A tryptophan in a surface loop offers a broad aromatic face at this site on the target, a bacterial flavin reductase like domain-containing protein. The binder is a helical miniprotein of 72 residues. All complexes described here are computer models, and every binding outcome is a prediction drawn from them.

Target: MKEVSYKDLKFNPFNLLGKEWMLLSAGNEPDGCNTMTISWGHLGCIWGHNDPTVVVYIRPNRYTKTFVDKEDYFTLCVMDASFKKQMAYLGSVSGRDEDKIGKTGLTKVFAENSIYFKEAKLVLVCKKQYAADLKESGFIDKEVFDQAYPNGDLHTMYVGKIEKILVRDDEYLGK

Starting binder: GPSKEPRAIMSRLMEIDDEVIGKPKLTPEEKEEIKKEAAELLEKFAEVNNGNVDQYPYFKVYVELVEEELDR

Backbone model:
Amino acid sequence: MKEVSYKDLKFNPFNLLGKEWMLLSAGNEPDGCNTMTISWGHLGCIWGHNDPTVVVYIRPNRYTKTFVDKEDYFTLCVMDASFKKQMAYLGSVSGRDEDKIGKTGLTKVFAENSIYFKEAKLVLVCKKQYAADLKESGFIDKEVFDQAYPNGDLHTMYVGKIEKILVRDDEYLGK
Amino acid sequence: GPSKEPRAIMSRLMEIDDEVIGKPKLTPEEKEEIKKEAAELLEKFAEVNNGNVDQYPYFKVYVELVEEELDR
């Protein structure tokens, strides 16, 4: 994979997140790692001009949250469509009780201050800058709250600075 | 009856997927039985996964991919 600037990226963010999905991963080699599939999040800029950031959301009971809370970094990986079953599996089950990464056959790479997958087409290496729990009192549209949180398990929001971007080929590049 | 635990429901779907991939020719009756079981697993997943709306769409996509393999 090669490193590129965020200025070279070209894609529809709604397709990237909602259709292609991403793997959200955190950990280190001595202590272990975990991943989960996400389709919710944001790509944008905050706390500086042209400072690219992501926003991701994790429910309190997800095993991956334990790793994201502990580590300074997390990664987002976009995978080829041939891995859709593996991503569907990783989004459907918890890693707490089984080695779900091992069941996928994906190859872990412990690098870039974190963990990502060798098979990824695009890797965003993110340093955490801010985390806060969503609050019931913040929901202006109460129907959104009622449908998303019938069990009161509000997501934690994480903002991460995109410090490095790795690509496998030209799929997500402007040229 | 299979387990109502989400992990066990997913494991059964993965076993079905392995059977579909491993069998080059299935009769129409065998395909219909597999589609019926996959639909039952989807309903069970929705029941045991109530209140966890994040995971259901991923399981549904897995079911859809198994069904696509059956129709090849």

## Variant 1

M10N+I21E+V53I+F59Y decreases predicted affinity. In binder helix 1, Asn10 trades methionine's packing against target Tyr89 for a hydrogen bond to Ser92, and Glu21 forms a salt bridge with Lys85. In helix 3, Ile53 meets target Pro150, while Tyr59 still touches Ser92 but lacks the backbone hydrogen bond of Phe59. The losses may outweigh the new polar contacts, and the starting binder remains the working design.

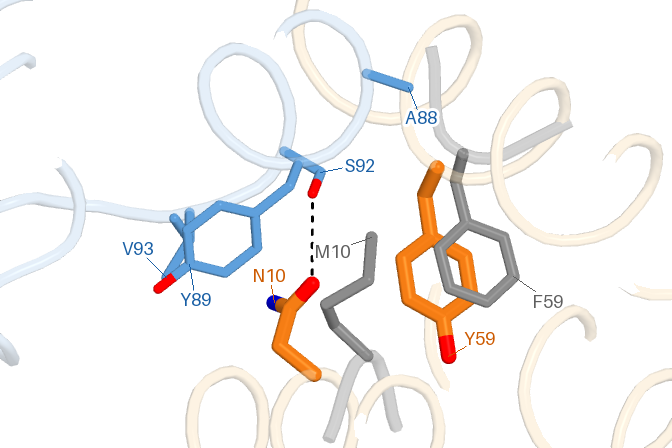
M10N and F59Y near target Tyr89, Ser92 and Val93, with old side chains gray, new ones orange and target residues blue. These views use one predicted model apiece and draw its polar contacts as dashes; the discussion ignores those that don't recur across predictions.

## Variant 2

R7T+D54E leaves predicted affinity essentially unchanged. The short Thr7 in helix 1 only grazes target Glu98, which arginine lay against. Glu54 in helix 3 keeps none of aspartate's contacts with target Trp40, Arg59 and His155. Binder Gln55 also leaves target Ser92, but Tyr58 gains contacts with Thr37 and Ile38 on a target strand, perhaps compensating. Neither mutation is kept.

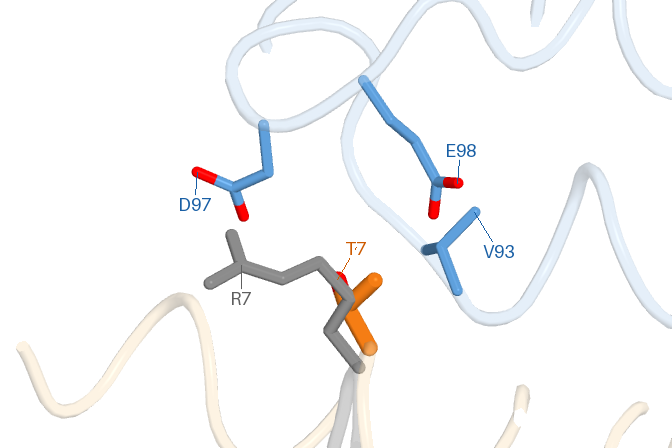
R7T beside target Val93, Asp97 and Glu98.

## Variant 3

With D54F, predicted affinity decreases. Phenylalanine rests against target Arg59 but cannot reproduce aspartate's salt bridge to it or the hydrogen bond to His155, and the Trp40 contact disappears. A bulky nonpolar ring probably suits this polar spot poorly, and Asp54 stays.

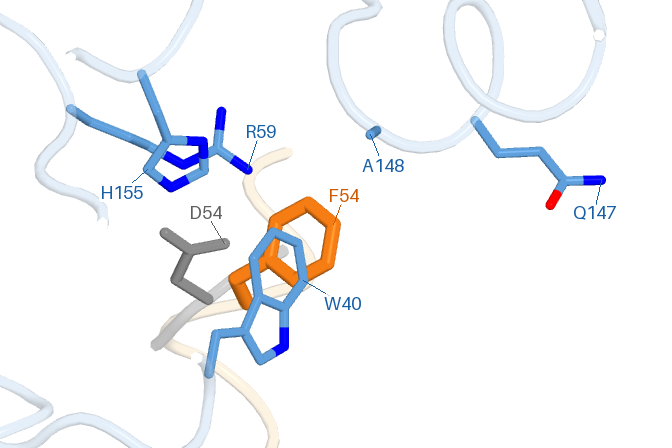
D54F among target Trp40, Arg59 and His155.

## Variant 4

P57F increases predicted affinity. Pro57, in binder helix 3, has no lasting contact with the target, whereas phenylalanine reaches the loop tryptophan, Trp21. Binder Tyr58 also gains contact with target Ser92. Burying one aromatic surface against another is a likely source of the gain, and this variant becomes the working design.

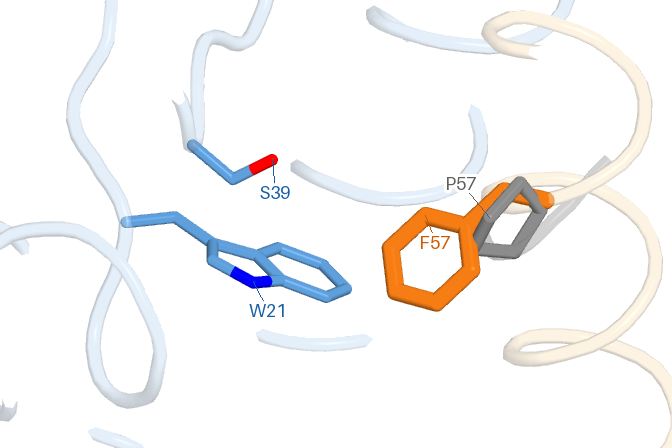
P57F next to target Trp21 and Ser39.

## Variant 5

Predicted affinity holds steady with D54S. Serine replaces the salt bridge to target Arg59 with a hydrogen bond, and binder Val53 settles against target Ala148. A small polar group appears sufficient here, even without a charge. The working design retains Asp54.

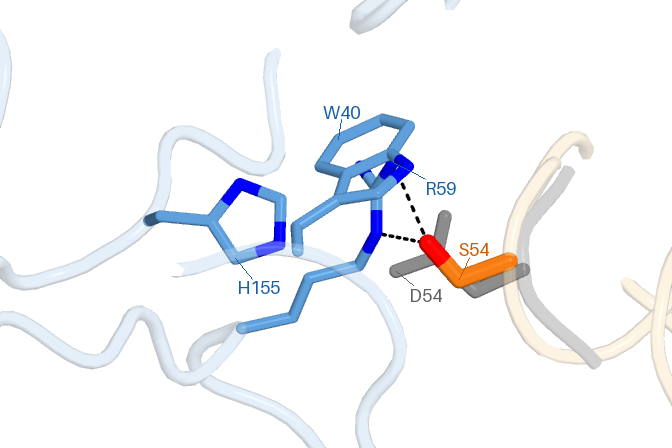
D54S with target Trp40, Arg59 and His155.

## Variant 6

N50R makes no appreciable difference to predicted affinity. This residue, in the binder loop before helix 3, hydrogen-bonds to target Asn151 through its backbone. Arginine preserves that bond and adds no contact, so the side chain seems to matter little. It is not adopted.

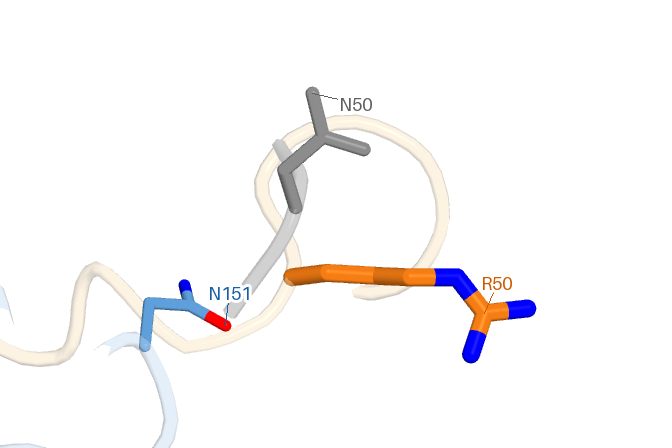
N50R beside target Asn151.

## Variant 7

F59N sharply decreases predicted affinity. The backbone hydrogen bond from this helix 3 residue to target Ser92 disappears, and binder Arg7 loses contact with target Val93. Since asparagine has the same backbone atoms, the effect is presumably indirect: the phenyl ring may hold the helix in position. Phe59 stays.

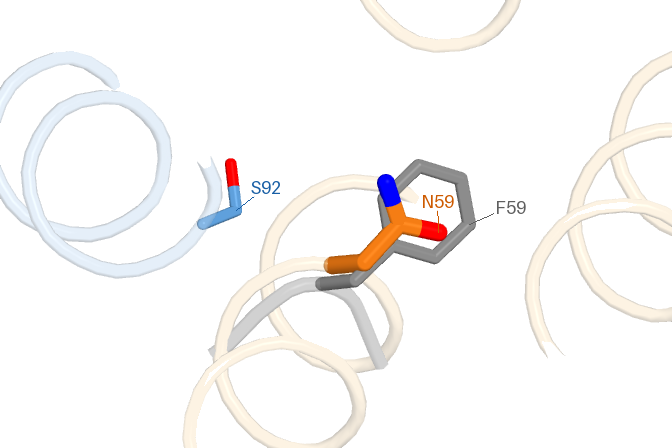
F59N near target Ser92.

## Variant 8

F57A+Y62A causes a large decrease in predicted affinity. Ala57 no longer reaches target Trp21. Farther along helix 3, Tyr62 covers Lys85, Ala88 and Tyr89 on a target helix, while alanine merely brushes Ala88. Lost packing is the likely cause, although the share of each ring is unresolved. Both rings are retained.

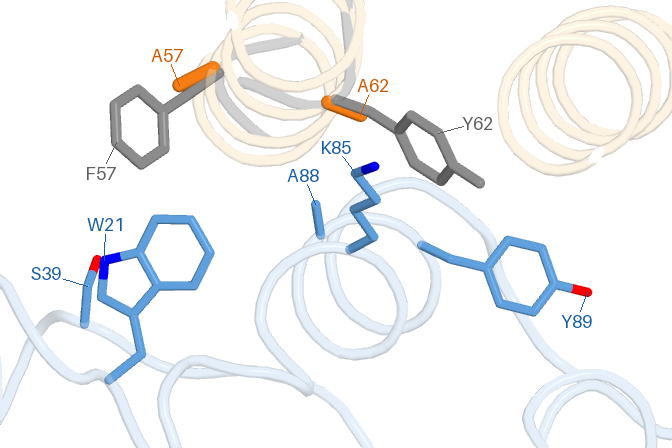
F57A and Y62A facing target Trp21, Lys85, Ala88 and Tyr89.

## Variant 9

F45H has little effect on predicted affinity. In binder helix 2, histidine gives up phenylalanine's contact with target Ser92, and binder Arg7 moves off target Val93. These contacts appear dispensable, but the working design keeps Phe45.

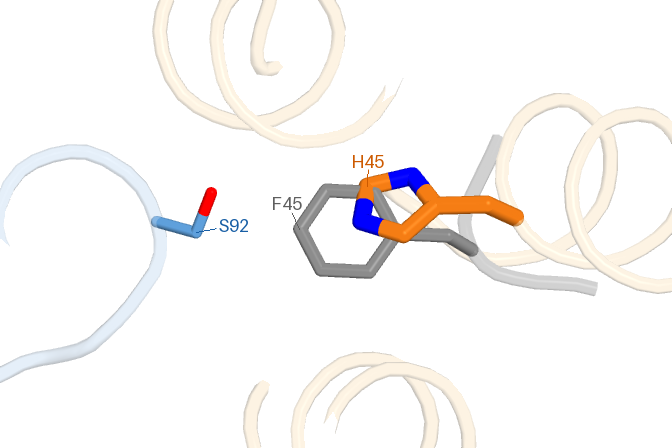
F45H near target Ser92.

## Variant 10

Predicted affinity decreases steeply with R7K+D17W+V53M+Y58H. In helix 1, Lys7 loses arginine's salt bridge to target Glu98, and Trp17 touches Lys85 without aspartate's charge pairing. Met53 contacts target Ala148. His58 occupies much of the tyrosine's pocket and bonds to target Ser39 and the Gly91 backbone, but loses the bond to the Ser39 backbone. Any of these changes could contribute, and none is kept.

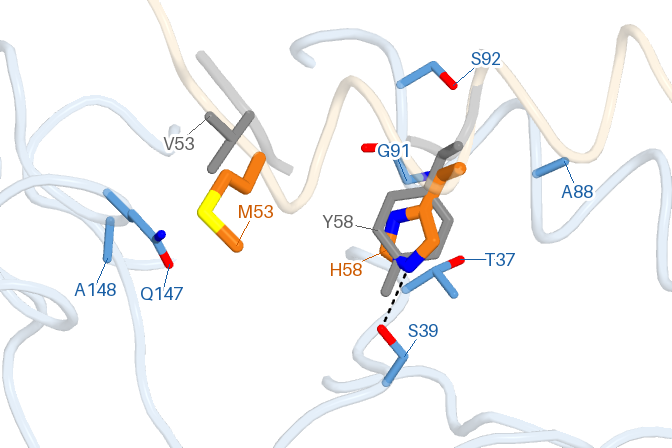
Y58H and V53M with target Thr37, Ser39, Gly91 and Ala148.

## Variant 11

N50K+D54E increases predicted affinity. Lys50 maintains the backbone bond to target Asn151. The longer Glu54 keeps the salt bridge to Arg59 and reaches Trp40 and His155, which Asp54 no longer does in the working design. Binder Tyr58 also gains packing against target Ser39. Glutamate plausibly contributes, but it is not tested alone and makes no stable contact in variant 2, so context seems important. Both mutations enter the working design.

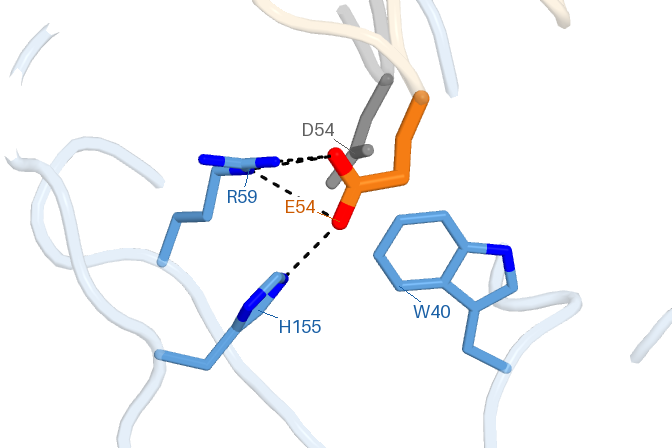
D54E among target Trp40, Arg59 and His155.

## Variant 12

For R7H+D17W+G51Y+F59H, predicted affinity decreases. His7 loses arginine's salt bridges to target Asp97 and Glu98, and Trp17 again lacks the one to Lys85. Tyr51, in the binder loop, adds packing against target Pro150 and Asn151, but His59 loses the backbone bond to Ser92. The added packing apparently fails to cover these losses, and the working design stands.

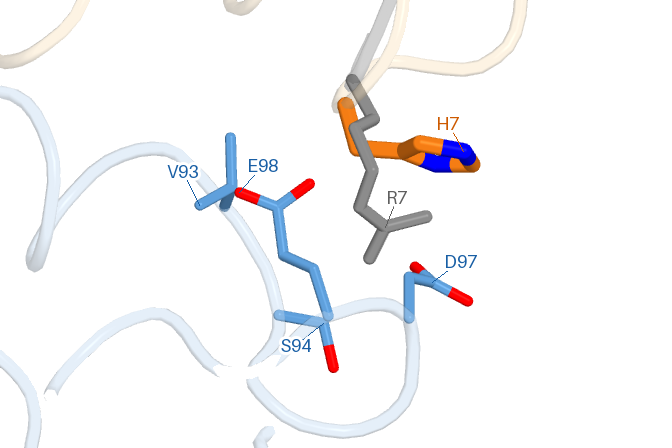
R7H beside target Val93, Asp97 and Glu98.

## Variant 13

F59I+V61I markedly decreases predicted affinity. Ile61 in helix 3 contacts target Trp21 just as valine does. Ile59 touches target Ser92, but the backbone hydrogen bond is again absent. Together with variant 7, this suggests that position 59 needs phenylalanine's shape as well as its hydrophobicity, though V61I may also contribute. Both are dropped.

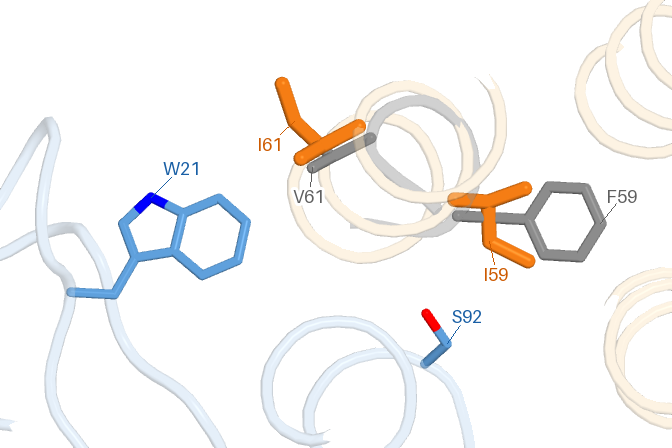
F59I and V61I with target Ser92 and Trp21.

## Variant 14

Predicted affinity increases with K25G+N49V+N52D+V61T. Gly25 in a binder loop and Val49 in helix 2 make no persistent target contact, and Thr61 preserves valine's packing against Trp21. The clearest change is in the loop before helix 3, where Asp52 forms salt bridges with target Arg59 and Arg62 that neutral asparagine cannot. These may outweigh repulsion from nearby target Asp153, although no variant isolates N52D. All four mutations join the working design.

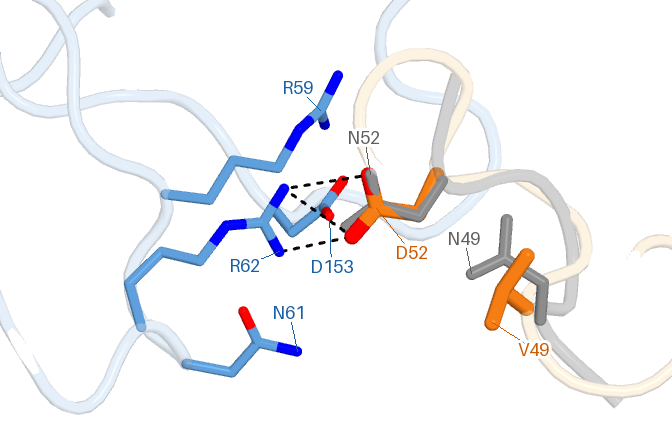
N52D and N49V, shown with target Arg59, Arg62 and Asp153.

## Variant 15

E69D leaves predicted affinity about level. Near the end of helix 3, aspartate forms a salt bridge with target Lys85 where glutamate has no regular partner, while binder Val53 loses contact with target Trp40. The changes may cancel, or the new ion pair may be worth little. Glu69 stays.

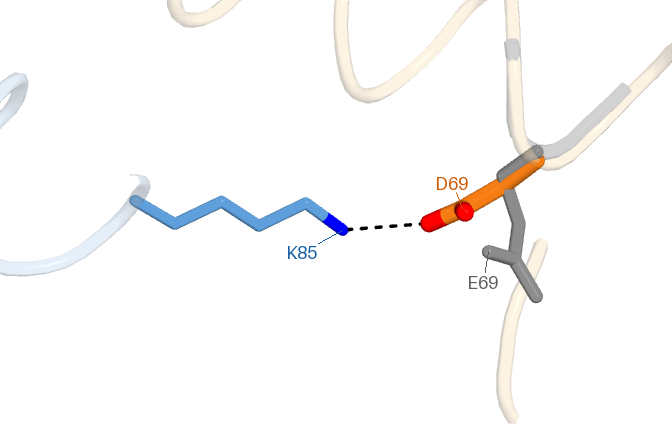
E69D near target Lys85.

## Variant 16

V53Q+E54Y+Q55N+L65W greatly decreases predicted affinity. The original helix 3 residues all engage the target: Val53 at Trp40, Glu54 at Trp40, Arg59 and His155, Gln55 at the Ser92 backbone, and Leu65 at Lys84 and Lys85. The variant's placement on the target is too uncertain to assign new contacts or a specific cause, and it is set aside.

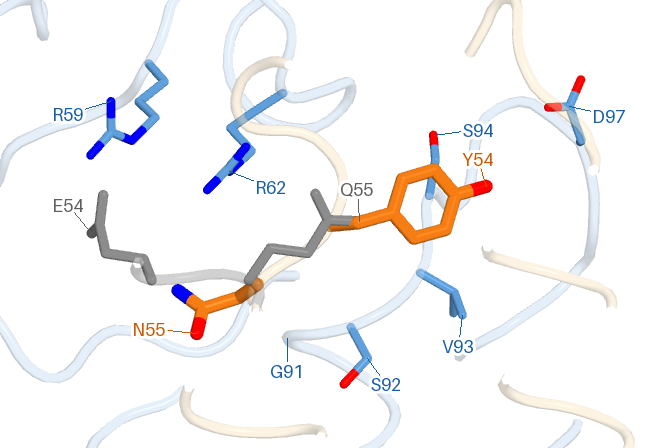
E54Y and Q55N near target Arg59, Arg62 and Ser92, with the variant overlaid on the working design's pose.

## Final design

Variant 14 is the best overall, carrying K25G+N49V+N50K+N52D+D54E+P57F+V61T. Its predicted affinity is far above that of the starting binder, and its interface is modeled with confidence.

Final binder: GPSKEPRAIMSRLMEIDDEVIGKPGLTPEEKEEIKKEAAELLEKFAEVVKGDVEQYFYFKTYVELVEEELDR

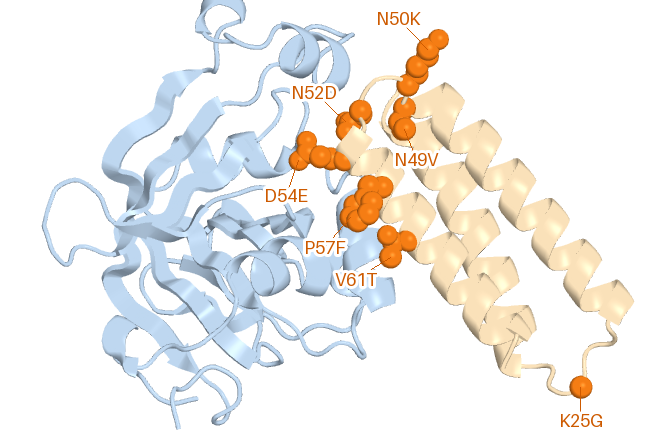
The final complex, with the target pale blue, the binder pale orange and side chains that differ from the start as orange spheres.

## What the predictions favor

The predictions favor an interface built on the aromatic residues of binder helix 3. Phe57 covers target Trp21, Tyr58 fills the pocket beside Thr37 and Ser39, Phe59 bonds through its backbone to Ser92, and Tyr62 lies across Lys85, Ala88 and Tyr89. Single mutations support phenylalanine at 57 and 59, while the evidence for the tyrosines comes from combined changes.

Around this core, the favored design matches the target's charges. Binder Asp52 and Glu54 face target Arg59, with Asp52 also reaching Arg62, although serine is tolerated at 54. In helix 1, Asp17 pairs with target Lys85, Arg7 lies by Asp97 and Glu98, and Met10 and Met14 supply nonpolar contact with Tyr89. Positions 45, 50 and 69 accept the substitutions tried. The models argue against replacing Phe59, removing the rings at 57 and 62 together, or placing a bulky aromatic residue at 54.